# Side-chain changes in a minibinder against a YlbF family regulator

The target was a YlbF family regulator from Clostridiaceae.

Target sequence: MNIYDKFNELAAELKIHPDVVAFREAALKIQADETKSKMLEDFRKIQIAAYTESMDTGKVTDETTEKMQNFASVIQTNPDINEYLQAEVRFSILFEDMMKIINDAVGVDVIGAGK

Starting minibinder: SEEDAVEAVLQEIKEFLRRGGSLEDGERLARELRRYVRESDFSEEMRAYMHFFVFLFRMEVYRRQ

The two are predicted to dock like this:
């Protein structure tokens, strides 16, 4: 069995995994709605801004904090957005566990490193 | 407040990355932060922000440390 056969077997299992299915179905609902797609884009930008500001300077700016607070009402009125975000969390945990397994097998700090 | 909790989570991540802790310790911190976020009485939006921060943290631990 070559390693690429194993990769294909993993992909087949992921396609039917409940967390992946839920995430894909939630994503398709958002993709079909341009307004909701834009809302998710804006949410992601705020998430990234908060993270990078904190890592770079040690503090999230007041502007970004205000954006985070203001976006709460937008998401609360959009059940499909909330469903997507919940499904994304579950998928992210699955993805992280997969990355741990791969990193442990490779034996270096970075996935795909030559060592 | 929720804002204070977000800042606390980000500060824990930054401090860990600054000191260069071990992979095992980074994975432990990520699990602890996810449990904190899951078990706290936050809005689902704030949970989504914080879970994403933990995801970015864990990927960075694998990539750089």
């Amino acid at each position: 069995m070559n390693i690429y056969d194993k990769f294909n077997e993993l992909a087949a299992e992921l396609k039917i995994h409940p967390d992946v299915v839920a995430f894909r179905e939630a994503a398709l609902k958002i993709q079909a709605d341009e307004t909701k797609s834009k809302m998710l884009e804006d949410f992601r930008k705020i998430q990234i801004a908060a993270y990078t500001e904190s890592m770079d300077t040690g503090k999230v700016t007041d502007e970004t904090t205000e954006k985070m607070q203001n976006f709460a009402s937008v998401i609360q009125t959009n059940p499909d957005i909330n469903e997507y975000l919940q499904a994304e969390v579950r998928f992210s945990i699955l993805f992280e566990d997969m990355m741990k397994i791969i990193n442990d097998a490779v034996g270096v700090d970075v996935i795909g490193a030559g060592k | 407040s929720e804002e204070d909790a977000v800042e606390a989570v980000l500060q824990e991540i930054k401090e860990f990355l600054r000191r260069g802790g071990s992979l095992e310790d980074g994975e432990r911190l990520a699990r602890e932060l996810r449990r904190y976020v899951r078990e706290s009485d936050f809005s689902e939006e704030m949970r989504a922000y914080m879970h994403f921060f933990v995801f970015l943290f864990r990927m960075e631990v694998y990539r750089r440390q």

Every structure and outcome here came from a computational prediction, and none was confirmed by experiment.

## Round 1: Ala48 to Ile

The Ala48 to Ile variant showed far better predicted binding. On the binder's third helix, alanine had touched target Phe43 and Leu85, with a backbone hydrogen bond to Gln47. Isoleucine lost that bond but kept both hydrophobic neighbours and reached target Ile75 and Gln86, probably filling the patch more completely. Binder Glu44 also gained hydrogen bonds to target Asn82 and Gln86, while the start of the first helix lost some contact. The change was carried forward.

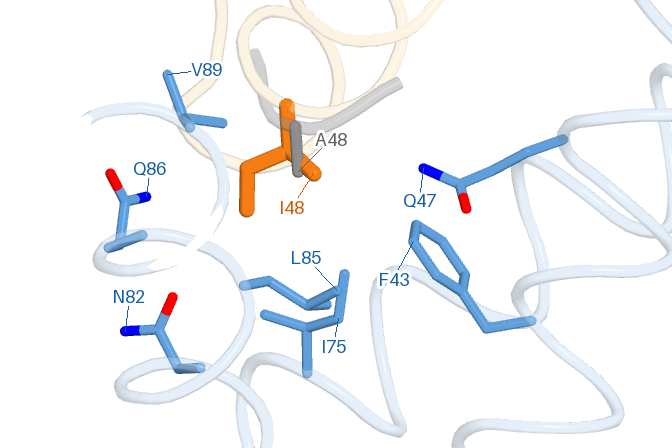
Ala48 to Ile near target Phe43, Ile75, Leu85 and Gln86, with the old side chain gray, the new one orange and target residues blue. Only one of the repeated predictions is pictured each time, with dashes for its possible hydrogen bonds; the text follows the consensus of the predictions, so the two can differ.

## Round 2: Phe55 to Arg

Relative to the running best, Phe55 to Arg was predicted to favor complex formation. This third-helix phenylalanine had rested against target Ser92, Phe95 and Glu96. Arginine traded those contacts for a salt bridge with target Glu88, which apparently outweighed both the lost packing and the nearby positive charge of target Arg44. The change was kept.

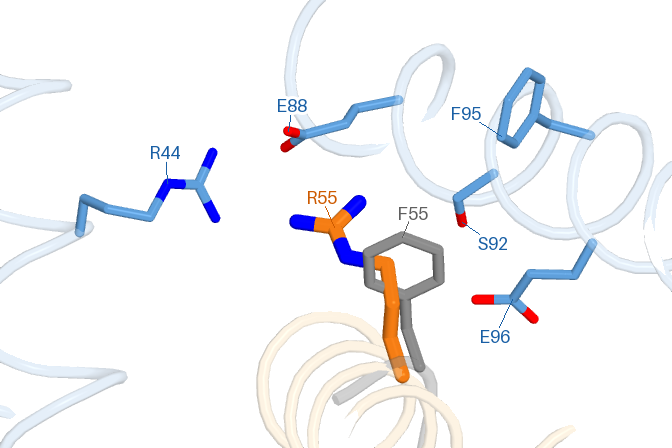
Phe55 to Arg among target Arg44, Glu88, Ser92, Phe95 and Glu96.

## Round 3: Glu27 to Phe

With Glu27 to Phe in place, the modelled binder engaged the target worse than the running best did. Glutamate, on the second helix, had lain against target Lys100, whereas phenylalanine found no steady partner. An acid plausibly suited that lysine's surroundings better than an uncharged ring, and Glu27 stayed.

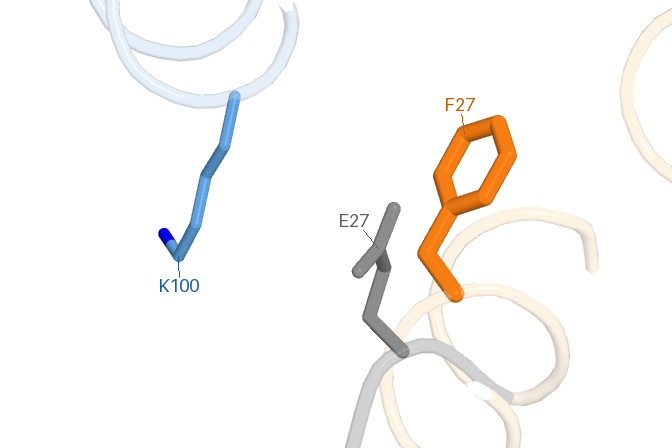
Glu27 to Phe beside target Lys100.

## Round 4: Ile48 to Glu and Arg63 to Lys

The binder was modified through Ile48 to Glu and Arg63 to Lys, and its predicted affinity fell sharply. Glutamate still met target Phe43 and Leu85 but lost Ile75 and Gln86. Binder position 63 went from grazing target Gly112 and Ala113 to no steady contact. A charge in the hydrophobic patch was the likelier cause, although the pairing left that unproven. Both changes were dropped.

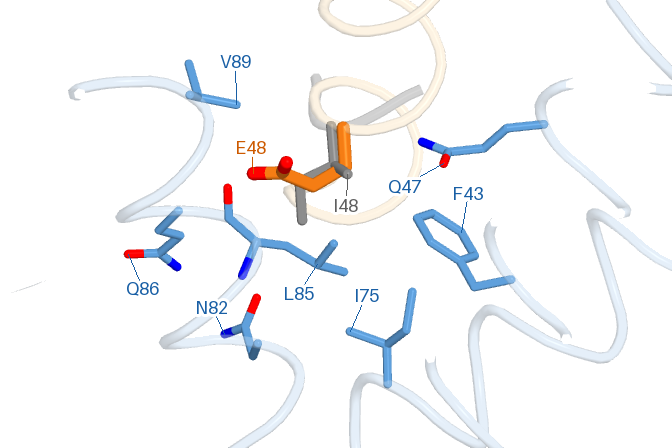
Ile48 to Glu near target Phe43, Gln47, Ile75 and Leu85.

## Round 5: Glu45 to Asp and Leu56 to Met

With Glu45 to Asp and Leu56 to Met, both on the third helix, predicted engagement remained about steady. The shorter aspartate kept target Ala72 but lost Ile75 and the hydrogen bond to Gln76. Methionine leaned on target Tyr51 as leucine had. Either both were tolerated or their effects offset each other, and neither was kept.

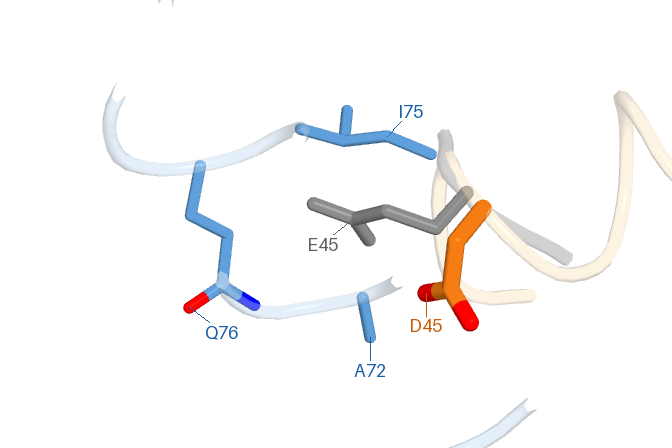
Glu45 to Asp beside target Ala72, Ile75 and Gln76.

## Round 6: Glu44 to Asp and Gln65 to Arg

Glu44 to Asp with Gln65 to Arg: no real change in predicted binding. Aspartate only brushed target Gln86, where glutamate had made fuller contact. At the binder's C-terminus, arginine sat against target Asp109 as glutamine had, forming no salt bridge despite the opposite charges. The running best stood.

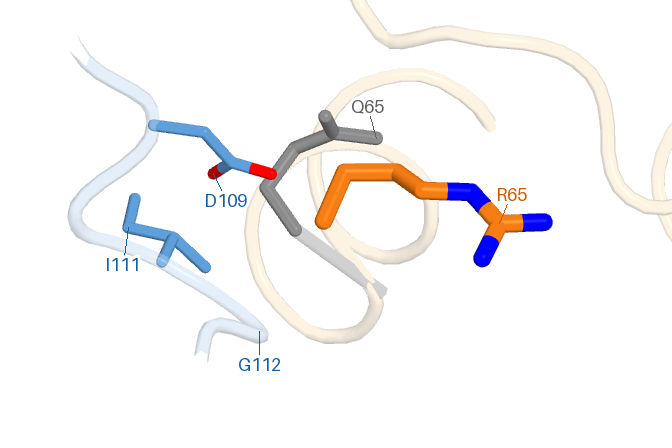
Gln65 to Arg near target Asp109, Ile111 and Gly112.

## Round 7: Ile48 to Val and Tyr49 to Leu

The variant carrying Ile48 to Val and Tyr49 to Leu showed far poorer predicted binding. Valine retained target Phe43 and Leu85 but fell short of Ile75 and Gln86. Tyrosine had contacted target Phe43, Gln47 and Met68 and hydrogen-bonded to the Met68 backbone, while leucine merely touched Met68. Shrinking adjacent side chains probably left this region underfilled, though their shares of the loss could not be separated. Both changes were discarded.

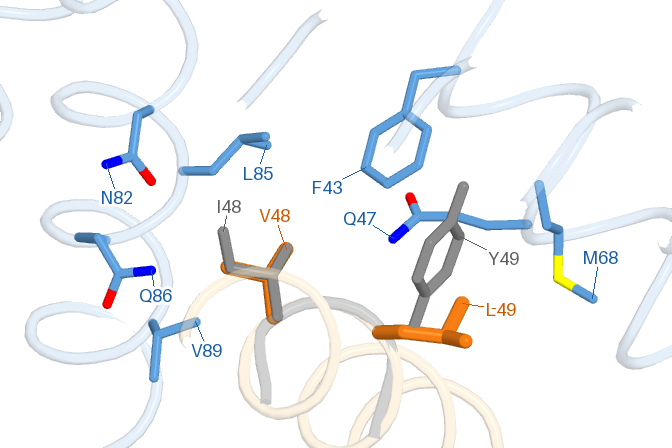
Ile48 to Val and Tyr49 to Leu near target Phe43, Gln47, Met68 and Leu85.

## Round 8: Tyr49 to His

Relative to the running best, Tyr49 to His seemed to leave modelled complex formation unaffected. Histidine preserved the contacts with target Phe43, Gln47 and Met68, and hydrogen-bonded to Gln47 in place of the Met68 backbone. This suggested that another flat ring could do the same job. Tyr49 was retained.

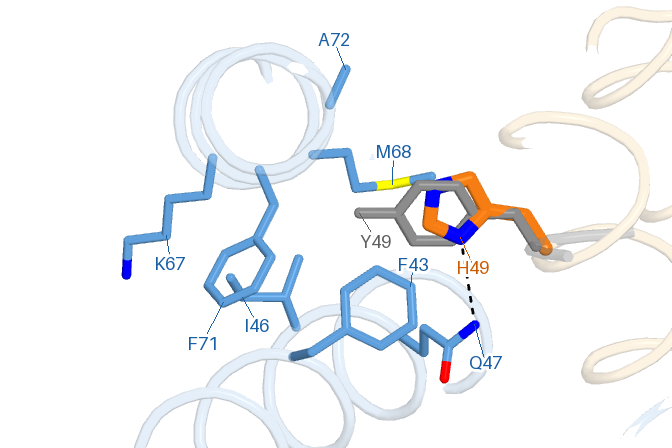
Tyr49 to His among target Phe43, Gln47 and Met68.

## Round 9: Arg63 to Glu

With Arg63 to Glu in place, the target was predicted to be engaged about as well as by the running best. Arginine, late in the third helix, had only skimmed target Gly112 and Ala113, and glutamate made no lasting contact. The position was probably too peripheral for a charge reversal to matter. The change was not adopted.

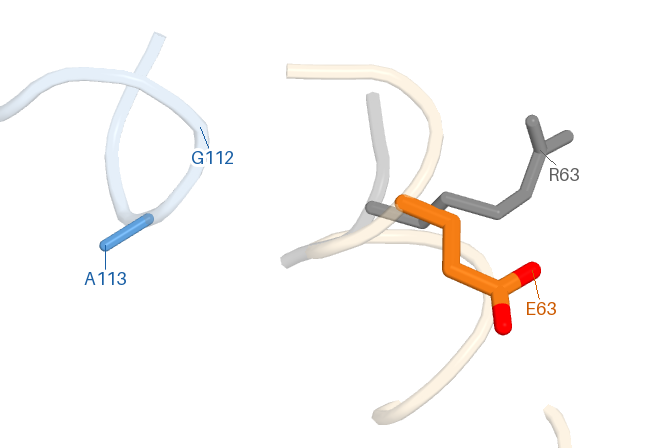
Arg63 to Glu near target Gly112 and Ala113.

## Round 10: Phe57 to Leu

The binder was altered through Phe57 to Leu, and its computed affinity fell. Both side chains made only glancing contact with target Tyr51, so direct contacts did not explain the loss. The ring may have helped hold the binder's own helices in position. Phe57 stayed.

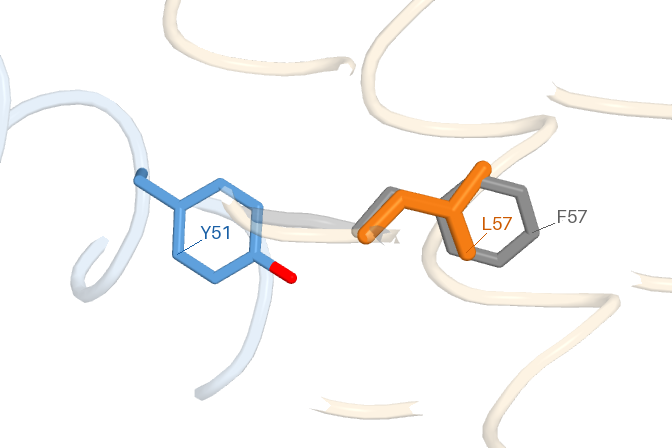
Phe57 to Leu beside target Tyr51.

## Round 11: Lys14 to Arg and Met59 to Glu

With Lys14 to Arg and Met59 to Glu, predicted engagement intensified. On the first helix, lysine had hydrogen-bonded to the backbone of target Met55. Arginine kept that bond and added another to the Ser54 backbone, plausibly because its broad guanidinium group can span carbonyls exposed at a helix end. Neither residue at binder position 59 contacted the target steadily, though nearby binder Arg55 gained a hydrogen bond to target Ser92. Neither change was tested alone, and both were carried forward.

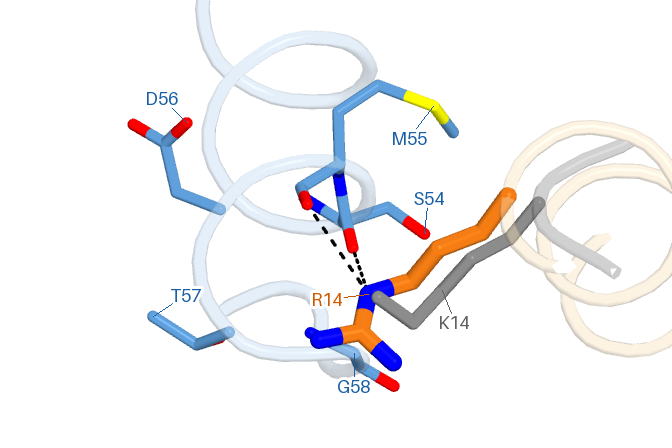
Lys14 to Arg near target Ser54, Met55 and Gly58.

## Round 12: Arg58 to Gln

Arg58 to Gln: a far worse binder by prediction. This third-helix arginine had lain along target Glu96 and hydrogen-bonded to its backbone. Glutamine still bonded to Glu96, but binder Arg31 and Arg34 lost their salt bridges to target Asp97. Removing the long, positive side chain apparently unsettled the wider network at this acidic patch. Arg58 was retained.

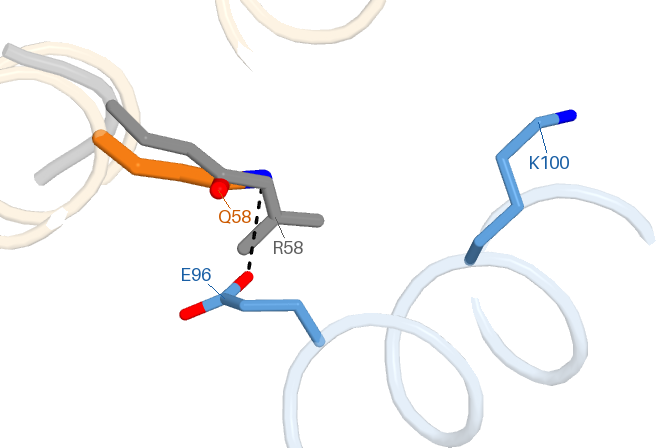
Arg58 to Gln beside target Glu96 and Lys100.

## Round 13: Glu27 to Phe

The Glu27 to Phe variant, now built on the updated running best, again showed poorer predicted binding. Glutamate had only grazed target Lys100 here, and phenylalanine had no stable contact. The cost may have been indirect, since binder Arg31 lost its salt bridge to target Asp97. The change was dropped.

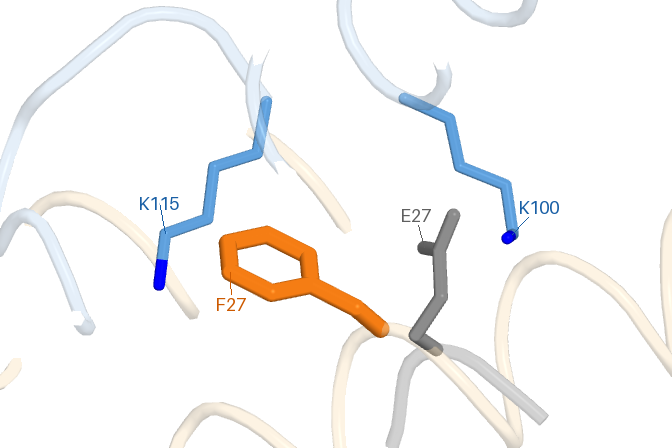
Glu27 to Phe with target Lys100 and Lys115.

## Round 14: Glu45 to Val

Relative to the running best, Glu45 to Val was predicted to strongly disfavor complex formation. Glutamate had contacted target Ala72, Ile75 and Gln76, hydrogen-bonding to the last. The variant could not be placed reliably on the target, so its contacts were unknown. Because the earlier aspartate variant had managed without that bond, the lost charge or valine's branched shape seemed likelier explanations. Glu45 stayed.

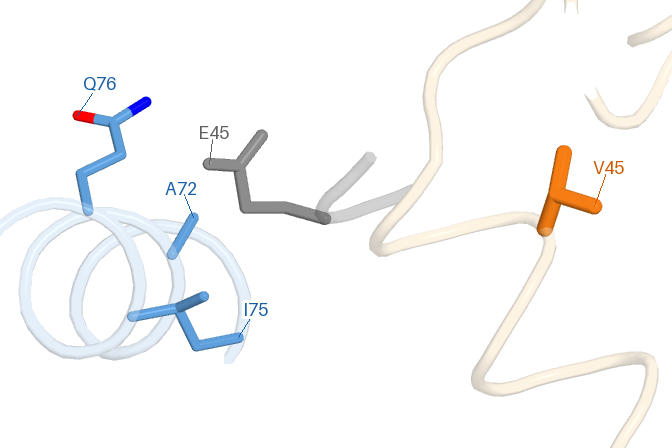
Glu45 to Val, laid onto the earlier design's pose, near target Ala72, Ile75 and Gln76.

## Round 15: Glu44 to Met

With Glu44 to Met in place, modelled engagement about matched the running best. Glutamate had lightly touched target Asn82 and Gln86, and methionine settled against both as well as Ile75. The extra packing brought no net benefit, perhaps because binder Arg31 lost its salt bridge to target Asp97. The change was not kept.

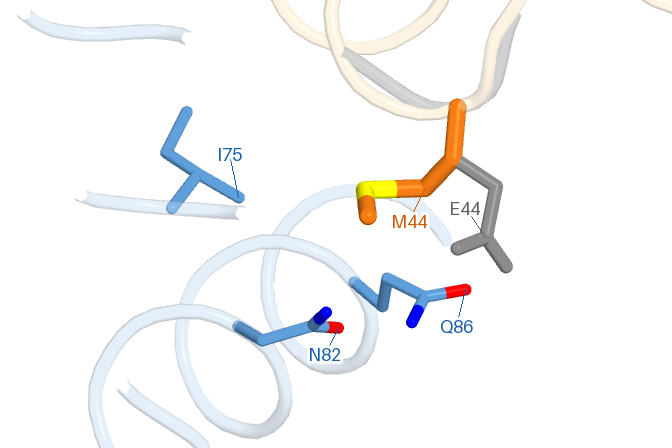
Glu44 to Met near target Ile75, Asn82 and Gln86.

## Round 16: Tyr49 to Phe

The binder was modified through Tyr49 to Phe, and its predicted affinity held steady. Removing the hydroxyl eliminated the hydrogen bond to the target's Met68 backbone, but the ring still met Phe43, Gln47 and Met68. Together with the histidine result, this pointed to ring packing as the useful feature. Tyr49 remained.

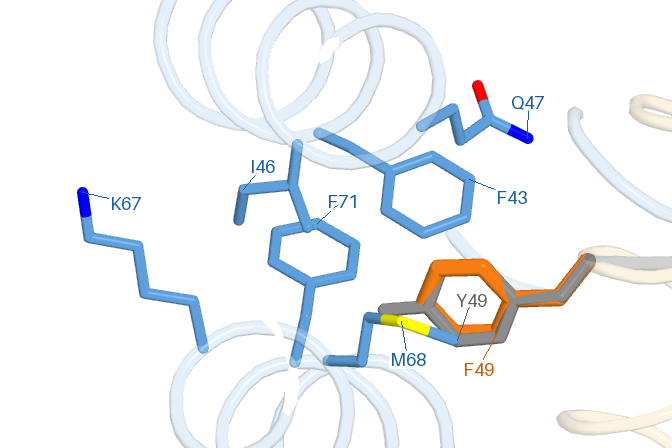
Tyr49 to Phe among target Phe43, Gln47 and Met68.

## Round 17: Arg58 to Glu

The Arg58 to Glu variant's predicted engagement faded sharply. Arginine's packing and backbone hydrogen bond at target Glu96 gave way to an acid facing an acid, and binder Arg31 and Arg34 again lost their bridges to target Asp97. Repulsion probably contributed, but neutral glutamine had also fared badly, implicating the loss of arginine itself. The change was rejected.

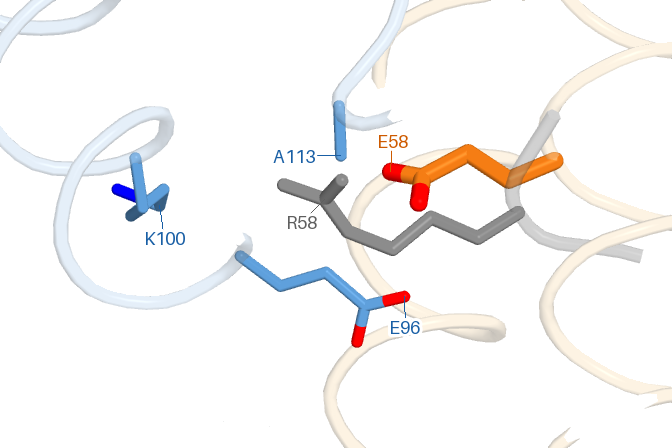
Arg58 to Glu near target Glu96, Lys100 and Ala113.

## The final design

The overall best came from round 11 and combined Lys14 to Arg, Ala48 to Ile, Phe55 to Arg and Met59 to Glu. It was predicted to bind far better than the starting design, with a confidently modelled interface.

Final sequence: SEEDAVEAVLQEIREFLRRGGSLEDGERLARELRRYVRESDFSEEMRIYMHFFVRLFREEVYRRQ

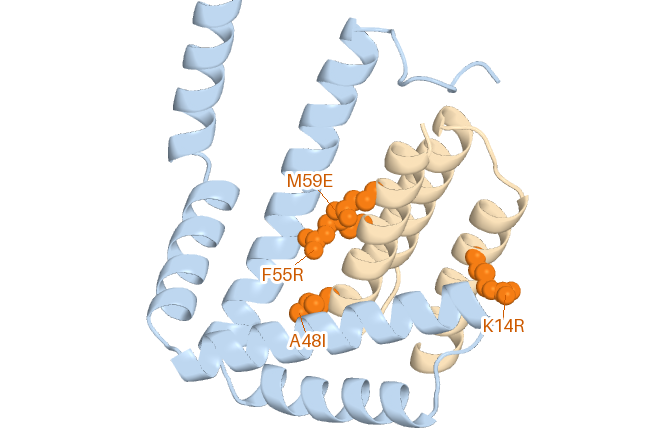
The whole final complex, with the target pale blue, the binder pale orange and side chains that differ from the start as orange spheres.

## What this target wants from a binder

The predictions favored a third helix with a substantial hydrophobic side chain such as isoleucine at position 48, against target Phe43 and Leu85, and a ring at 49, where tyrosine, histidine and phenylalanine performed similarly. Binder Leu10, Ile13, Phe53 and Leu56 surrounded target Tyr51, though their individual importance was not established.

Among polar residues, the predictions favored arginine at binder position 55 facing target Glu88, and at 58 facing target Glu96, supported by binder Arg31 and Arg34. They also favored an acid at binder position 45 and, as a pair, Arg14 with Glu59. Binder positions 44, 63 and 65 appeared tolerant.

The changes to avoid, by these predictions, were glutamine or glutamate at binder position 58, valine at 45, phenylalanine at 27 and leucine at 57. Paired changes also argued against putting an acid at 48 or shrinking 48 and 49 together.